# Designing a minibinder against a Pseudoalteromonas outer membrane protein

The target is an outer membrane protein beta-barrel domain-containing protein from Pseudoalteromonas.

Target sequence: MKITKHHFFAPLLLCGALNAQAVEFQVATGIGTQYGFLGAQLNAIEGDTKYYVSAGILGAGLGFSTAFSDDKKVAVGAAVSRFFGIFGSHTDITGLTLNYRANGFASRGWDFGIGVGYYERTENSWSSGDRFESGAALTFNVGYAF

Starting binder sequence: DNVEIHILPGMILLKVDDDDDDAKEKAKEIVEKVIEAIIDFLKKVKAIAKNGDDSDELTEKAFIDLLKKIFDIVFN

A model of the two together, with the target as the first chain:
Amino acid sequence: MKITKHHFFAPLLLCGALNAQAVEFQVATGIGTQYGFLGAQLNAIEGDTKYYVSAGILGAGLGFSTAFSDDKKVAVGAAVSRFFGIFGSHTDITGLTLNYRANGFASRGWDFGIGVGYYERTENSWSSGDRFESGAALTFNVGYAF
Amino acid sequence: DNVEIHILPGMILLKVDDDDDDAKEKAKEIVEKVIEAIIDFLKKVKAIAKNGDDSDELTEKAFIDLLKKIFDIVFN
């Protein structure tokens, strides 16, 4: 029996901090810009706000979302993402997001998202210089949170 | 229309030539209409939540109607 006070308290304190401080971690998987095209999110949920990082087969991103409605089914936020291979060398998307979750914020279930923002595409290494393209982006996402 | 609509899984991109002022204005108009529809949806969601009645069904219908409105704005 070799348990020091620091080792025992450290694991307990960490478990208590994760559970008692209203920070919940959630994994989601799905398609769309909030999931790296096809991939996953790691969500940190504090109160009515979710912060997330995402990664998928074509890209990665980060963002936040906060519950908008009293029934907690609608959330608004913002996200930035970078994708490779869809639009040339890389494509950056930045925008505002809106998510609908029938089972409510932070619960397991389906999550449907839309976004409006801008994309910037950078093409490198052709002829004598980089080419830049930009425009408006509308995004649509569907995923499942565990 | 000179606004190029690129449909990919999970996104719709509105591409315009930098030199085409009419296409730029059309793309801006599309974005403004989409943002207005989103704002109207958020107002509707607030009203539904305050009434507290049948809010699940009404919120879901409002979201589906928003999606339909957005596609109508982009493609019409």

All structures and effects described here are a model's predictions, unverified by experiment.

## Candidate 1

What happens on changing the binder's isoleucine 12 to threonine and glutamate 60 to histidine?

Result: The pair is predicted to diminish binding and is dropped. In the binder's second strand, Thr12 keeps the backbone hydrogen bond to target Leu138 but loses isoleucine's contact with target Phe140, probably because it is smaller and more polar. Position 60, in the second helix, only grazes target Tyr100 either way.

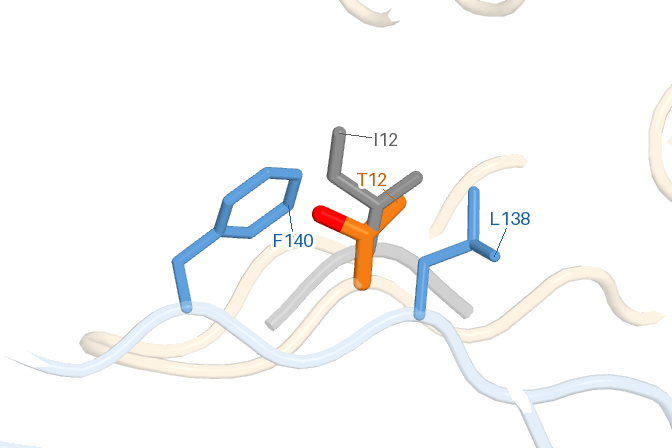
Isoleucine 12 to threonine beside Leu138 and Phe140, with the old side chain gray, the new one orange and target residues blue. Throughout, dashed lines are the polar contacts of just the one model drawn; a bond that most other predictions lack is treated as absent in the text.

## Candidate 2

How does the binder fare with methionine 11 to glutamate and isoleucine 12 to leucine?

Result: It is predicted to bind more weakly, so the starting design stays. Leu12 preserves isoleucine's contacts, while neighboring Glu11 still touches target Thr33 but loses target Ile93. A charge in this greasy spot is the likelier cost, though binder Lys15 also ends up near the like-charged target Arg131.

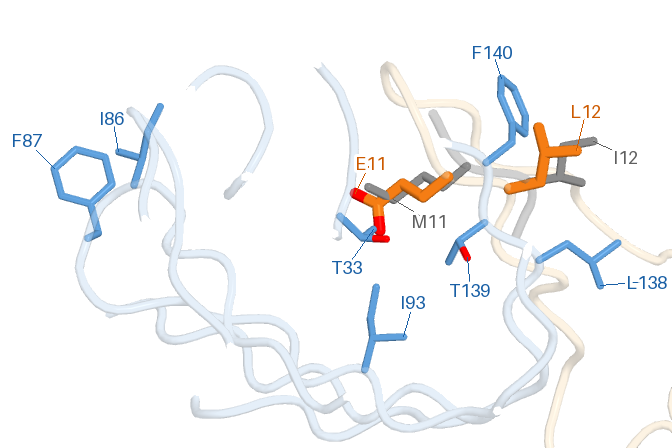
Methionine 11 to glutamate and isoleucine 12 to leucine, with target Thr33, Ile93, Leu138 and Phe140.

## Candidate 3

What about methionine 11 to leucine with isoleucine 35 to tryptophan?

Result: The changes are predicted to be neutral and are not kept. Leu11 stays hydrophobic, holding target Ile93 and trading Thr33 for Phe37. In the first helix, Trp35 reaches target Leu96, where isoleucine only brushed Val116. Binder Leu8 gains target Phe83 while binder Pro9 loses target Phe37, so gains and losses may cancel.

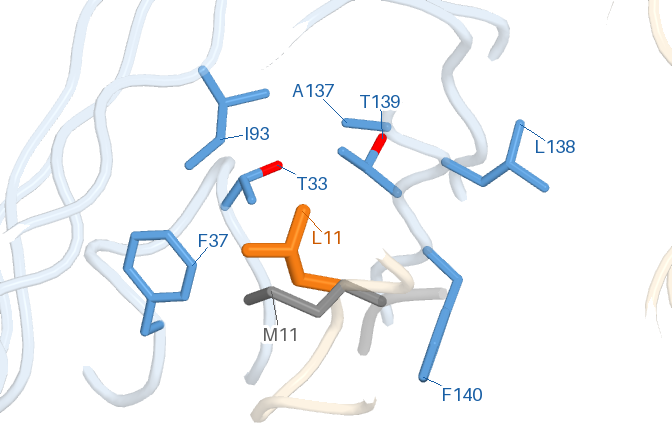
Methionine 11 to leucine, with target Thr33, Phe37 and Ile93.

## Candidate 4

What follows from leucine 14 to arginine and lysine 46 to tryptophan?

Result: The pair is predicted to be strongly deleterious and is dropped. Leu14 had rested against target Ala136 and hydrogen-bonded to its backbone, while Lys46 in the first helix lay against target Phe68. The model cannot place the new binder reliably, so neither change can be singled out.

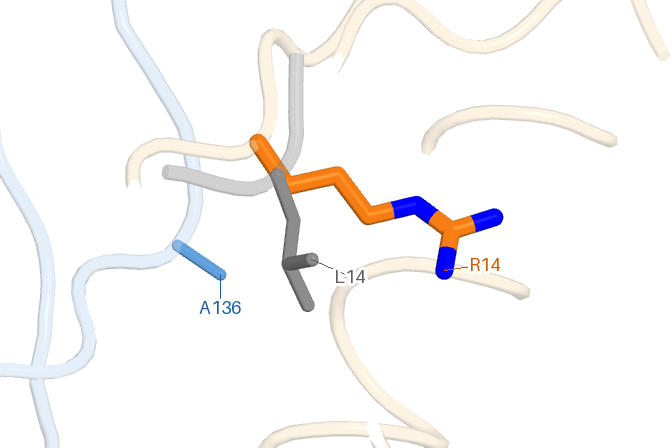
Leucine 14 to arginine, with target Ala136.

## Candidate 5

What is the effect of isoleucine 38 to valine and isoleucine 70 to alanine?

Result: Weaker binding is predicted, and both are discarded. Ile38 sat against target Ile114, which the shorter valine scarcely reaches. Ala70 gives up light contacts with target Ile114, Leu138 and Phe140, and binder Leu42 loses target Val76. Trimming both helices probably leaves this hydrophobic surface poorly covered.

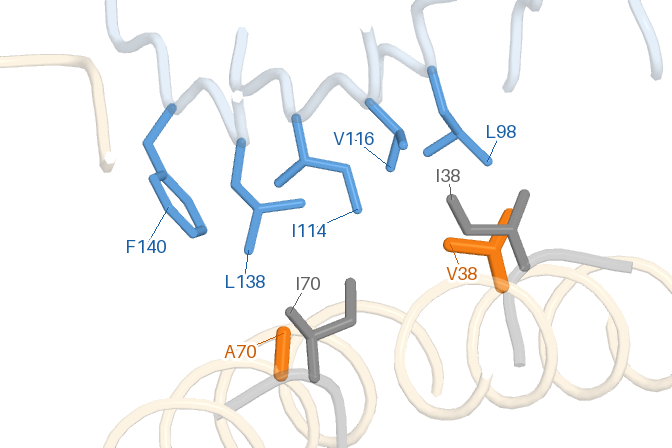
Isoleucine 38 to valine and isoleucine 70 to alanine, with target Leu98, Ile114, Leu138 and Phe140.

## Candidate 6

How do histidine 6 to glutamate and serine 55 to valine affect the binder?

Result: They are predicted to boost binding, making this the best design so far. Neither original residue had a lasting contact with the target. Glu6, in the first strand, forms a salt bridge with target Arg121, which plausibly outweighs its nearness to the negative target Glu133. Val55 merely skims target Asp71, although its share is not tested separately.

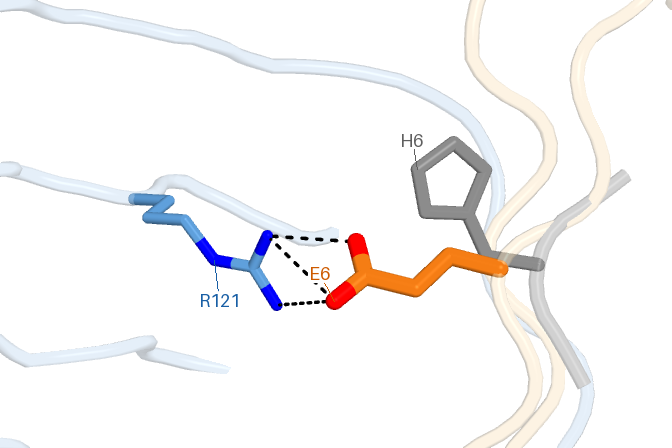
Histidine 6 to glutamate, with target Arg121.

## Candidate 7

What comes of valine 34 to arginine and glutamate 60 to valine?

Result: Binding is predicted to fall sharply, and the pair is rejected. In the best design so far, Val34 in the first helix meets target Leu138, and Glu60 lies against target Tyr100. A long, charged arginine may suit the hydrophobic site poorly, but there is no dependable modelled complex to confirm this.

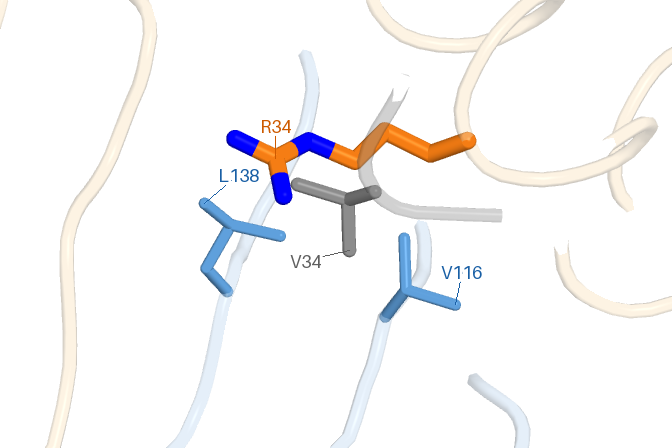
Valine 34 to arginine, with target Val116 and Leu138.

## Candidate 8

What do lysine 46 to arginine and leucine 67 to phenylalanine do?

Result: Predicted binding is about unchanged, so neither is adopted. Arg46 leans on target Phe68 as lysine did. Phe67 reaches target Phe140, where leucine only grazed Ile114. Binder Phe63 and Ile70 gain target Ile114, but binder Ile38 loses it, and binder Leu42 and Phe63 lose target Leu98. The larger ring seems to redistribute packing without improving it.

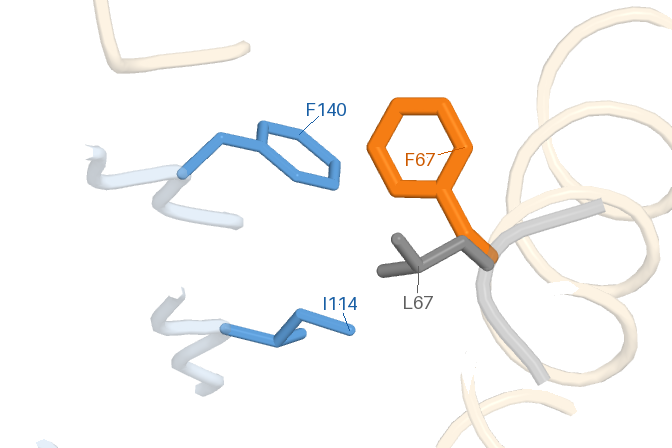
Leucine 67 to phenylalanine, with target Ile114 and Phe140.

## Candidate 9

What happens with aspartate 18 to proline and alanine 49 to glutamate?

Result: This candidate is predicted to bind more tightly and becomes the best design so far. Ala49 made no lasting contact, whereas Glu49 extends from the first helix to target Ser69 and Asp70 and hydrogen-bonds to the Asp70 backbone. Binder Lys46 gains a hydrogen bond to the backbone of target Phe68. These additions may outweigh repulsion from target Asp70 and Asp71. Loop position 18 stays clear of the target, though proline could help by stiffening the binder.

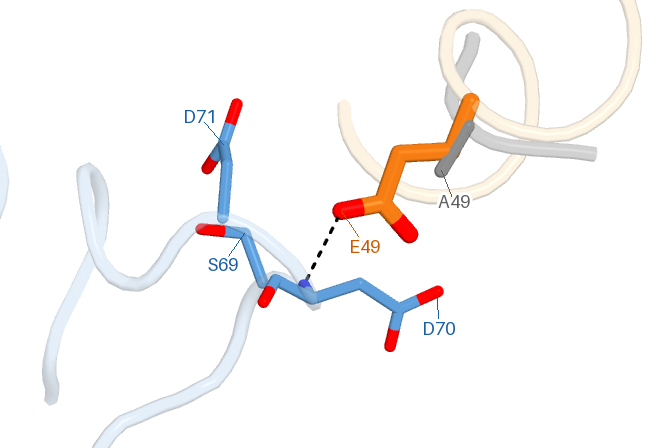
Alanine 49 to glutamate, with target Ser69, Asp70 and Asp71.

## Candidate 10

How does the design respond to glutamate 49 to aspartate and glutamate 60 to isoleucine?

Result: The changes are predicted to be deleterious and are set aside. Asp49 keeps glutamate's contacts and Ile60 still meets target Tyr100, so the changed sites offer little explanation. The cost may lie elsewhere, as binder Met11 loses target Phe83 and binder Ile35 loses target Val116.

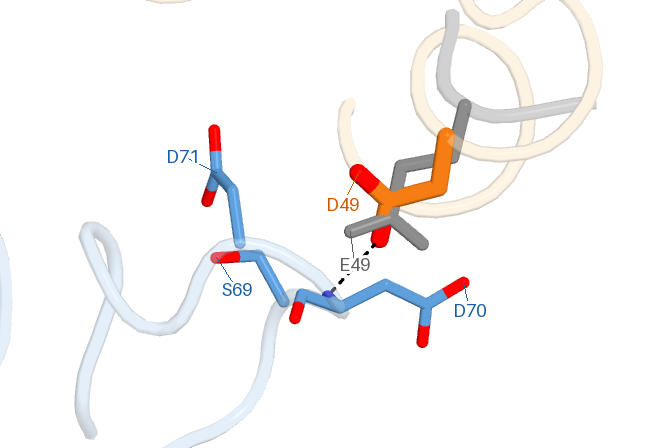
Glutamate 49 to aspartate, with target Ser69, Asp70 and Asp71.

## Candidate 11

What about lysine 15 to arginine with phenylalanine 63 to aspartate?

Result: Far weaker binding is predicted, and the pair is dropped. Arg15 preserves the second strand's salt bridge with target Glu133. In the second helix, Phe63 lay against target Leu98, Tyr100 and Phe112, but aspartate retains only Tyr100. Binder Leu42 and Leu66 also lose hydrophobic contacts. Replacing a large ring with a short, charged group probably does the damage.

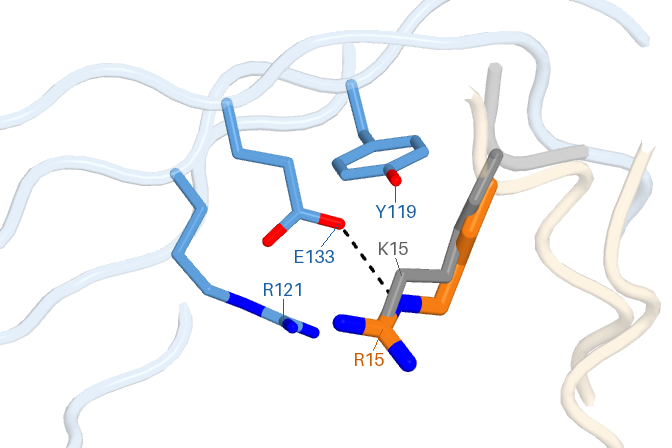
Lysine 15 to arginine, with target Tyr119, Arg121 and Glu133.

## Candidate 12

And if lysine 15 to arginine accompanies valine 55 to tyrosine?

Result: The predicted effect is neutral, and the best design so far stands. Arg15 again pairs with target Glu133 while lying near the positive target Arg121, as lysine does. Tyr55 gives up only a faint contact with target Asp71. Arginine thus appears tolerated, which points to Asp63 as the problem in candidate 11.

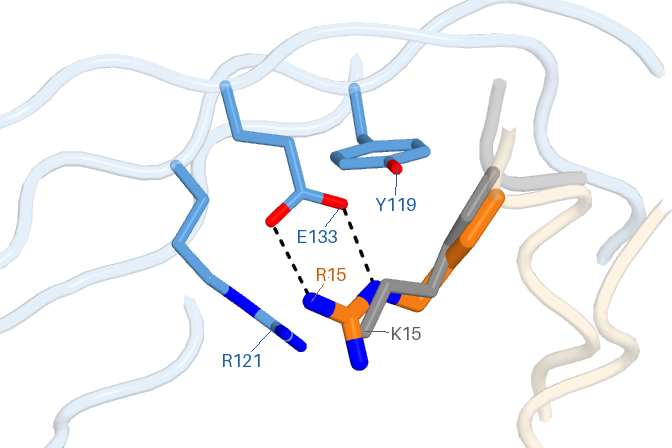
Lysine 15 to arginine, with target Tyr119, Arg121 and Glu133.

## Candidate 13

What follows from isoleucine 5 to lysine and aspartate 53 to glutamate?

Result: The pair is predicted to be beneficial and is carried forward. Neither position 5, in the first strand, nor position 53, in a loop, holds a contact with the target before or after. Binder Met11 gains target Thr139 and binder Val74 gains target Leu138. The binder may settle differently, but the contacts do not show why.

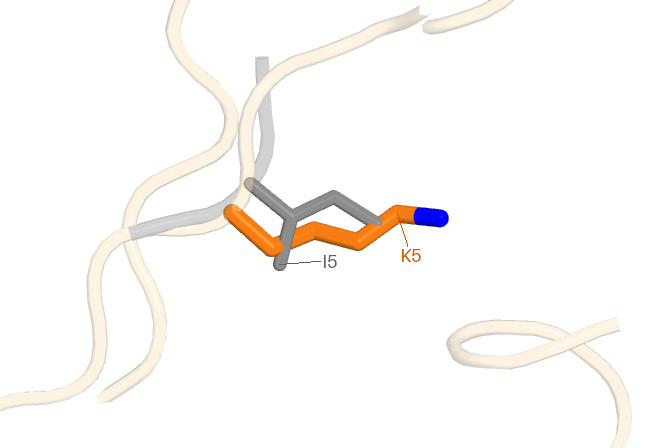
Isoleucine 5 to lysine, with no target residue close enough to be drawn.

## Candidate 14

What is the effect of glutamate 6 to leucine and glutamate 49 to arginine?

Result: They are predicted to diminish binding and are not kept. Uncharged Leu6 cannot form the salt bridge with target Arg121. Arg49 might seem a match for target Asp70 and Asp71, yet it loses glutamate's hold on that loop. Binder Met11 and Ile35 also shed contacts, and either change could be responsible.

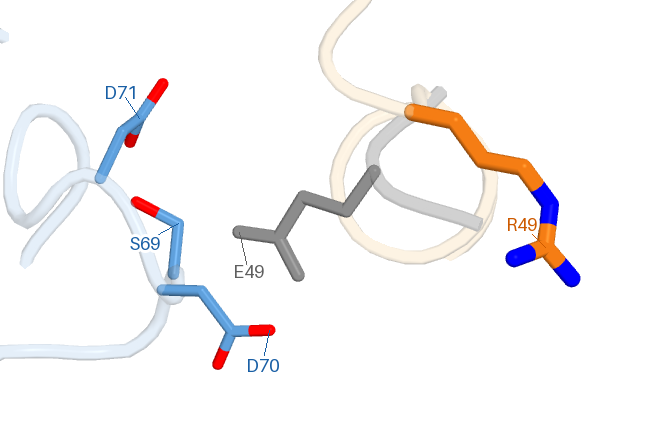
Glutamate 49 to arginine, with target Ser69, Asp70 and Asp71.

## Candidate 15

How does the binder fare with glutamate 6 to glutamine and phenylalanine 63 to aspartate?

Result: It is predicted to bind much more weakly, so both are rejected. Gln6 replaces the salt bridge to target Arg121 with a hydrogen bond. Asp63 again loses target Leu98 and Phe112, and new contacts from binder Leu67 and Phe71 to target Phe140 evidently fail to compensate. Another large drop with Asp63 supports the importance of the hydrophobic side chain here.

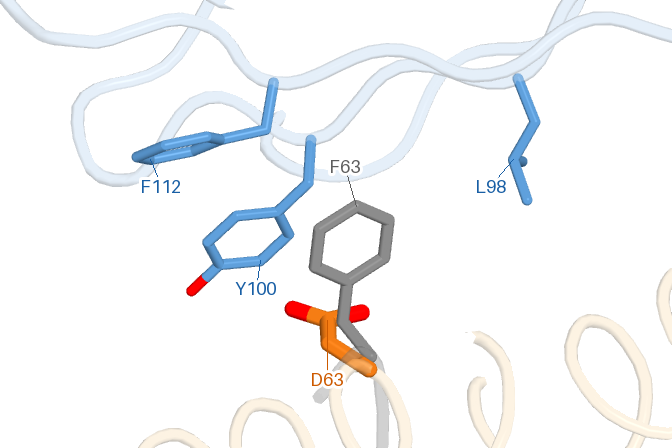
Phenylalanine 63 to aspartate, with target Leu98, Tyr100 and Phe112.

## Candidate 16

What comes of lysine 15 to histidine and threonine 59 to tryptophan?

Result: Predicted binding declines, and the changes are discarded. His15, usually uncharged, touches target Glu133 without forming a salt bridge, and binder Glu6 now lies near that same negative residue. In the second helix, Trp59 keeps threonine's contact with target Tyr100 and adds Ser69 and Val74. The lost charge pairing may matter more, though tryptophan's bulk could also cost something.

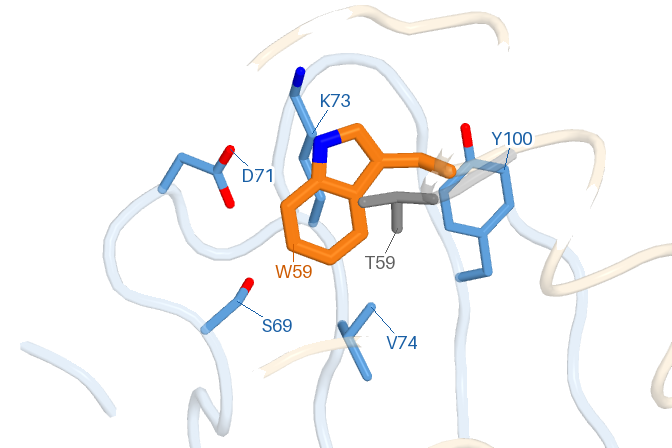
Threonine 59 to tryptophan, with target Ser69, Val74 and Tyr100.

## Candidate 17

What do lysine 46 to arginine and phenylalanine 63 to isoleucine do?

Result: The combination is predicted to be deleterious and is dropped. Arg46 keeps its contact and hydrogen bond with target Phe68 but lacks the salt bridge that Lys46 now makes to target Asp70. Ile63 holds target Tyr100 and Phe112 but misses Leu98. The decline is milder than with aspartate, consistent with isoleucine preserving part of the hydrophobic fit.

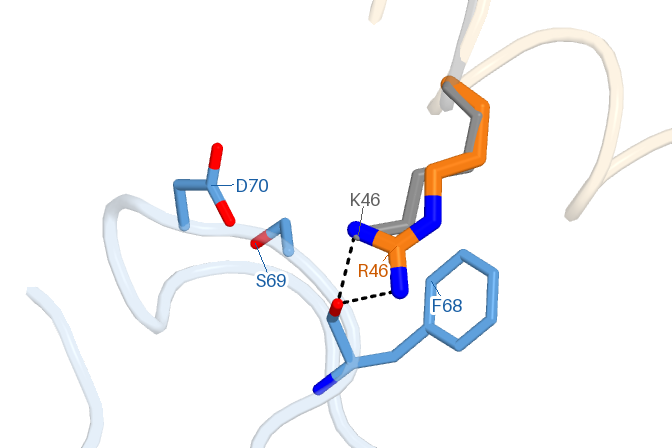
Lysine 46 to arginine, with target Phe68, Ser69 and Asp70.

## Candidate 18

What happens with leucine 14 to glutamate and phenylalanine 41 to histidine?

Result: The pair is predicted to diminish binding greatly and is rejected. Glu14 retains the backbone hydrogen bond and contact with target Ala136, while His41 in the first helix keeps target Leu98 but loses target Val74. Binder Val16 even gains a backbone hydrogen bond to target Ser134. Contacts alone hardly explain so large a drop, but both changes put polar groups against hydrophobic residues.

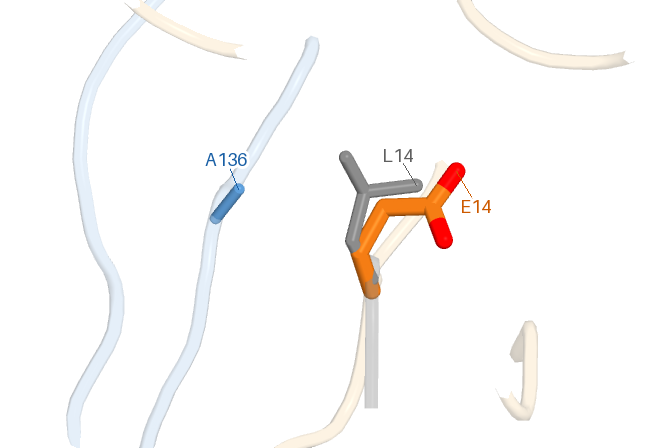
Leucine 14 to glutamate, with target Ala136.

## Candidate 19

How do leucine 42 to valine and aspartate 56 to valine affect the design?

Result: This candidate is predicted to bind more weakly and is not kept. Leu42 spanned target Phe68, Val76 and Leu98, whereas the shorter valine reaches only Phe68. Val56, in the second helix, forfeits the salt bridge with target Lys73, and binder Lys46 loses its hydrogen bond to target Phe68. Both changes plausibly contribute.

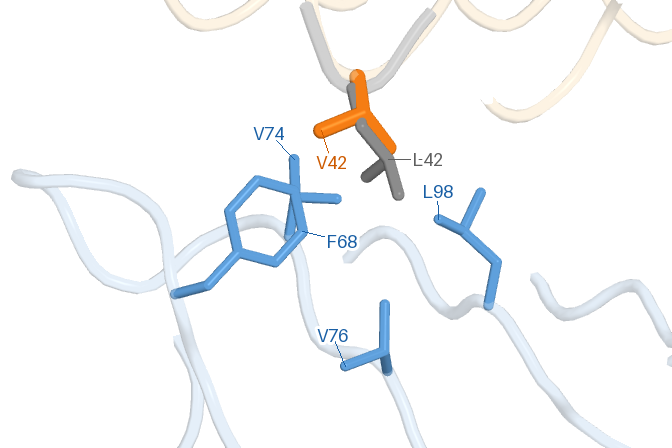
Leucine 42 to valine, with target Phe68, Val76 and Leu98.

## What does this target want from a binder?

The best design overall is candidate 13, which is predicted to bind far more tightly than the start, with a confidently modelled interface. It carries isoleucine 5 to lysine, histidine 6 to glutamate, aspartate 18 to proline, alanine 49 to glutamate, aspartate 53 to glutamate and serine 55 to valine.

Final binder sequence: DNVEKEILPGMILLKVDPDDDDAKEKAKEIVEKVIEAIIDFLKKVKAIEKNGEDVDELTEKAFIDLLKKIFDIVFN

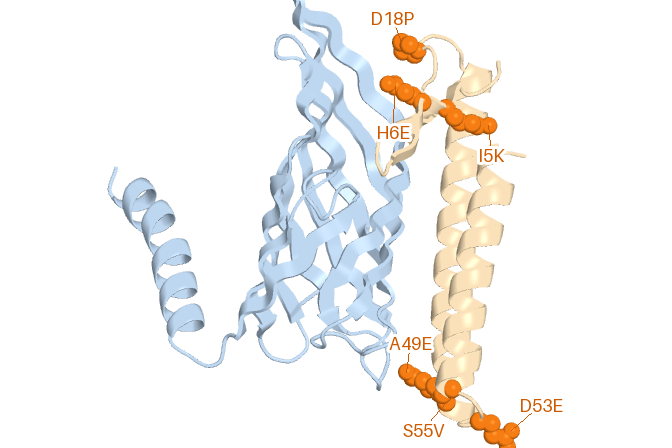
The final complex, with the target pale blue, the binder pale orange and side chains that differ from the start as orange spheres.

The predictions favor a binder strand whose Gly10, Ile12 and Leu14 form backbone hydrogen bonds with target Phe140, Leu138 and Ala136, with hydrophobic side chains at positions 11 to 14. They also favor full-sized hydrophobic residues on the helices: Val34 against target Leu138, Ile38 against target Ile114, Phe41 and Leu42 around target Leu98, and Phe63 across target Leu98, Tyr100 and Phe112.

Around this core, the model prefers salt bridges from binder Glu6 to target Arg121, a positive residue at 15 to target Glu133, binder Lys46 to target Asp70 and binder Asp56 to target Lys73. Binder Glu49 adds a backbone hydrogen bond to the target's Asp70 loop despite the like charges.

Because changes come in pairs, these preferences are inferences. The predictions argue against placing charged or polar groups in the hydrophobic core, especially aspartate at 63, against shortening its side chains, and against giving up the surrounding salt bridges.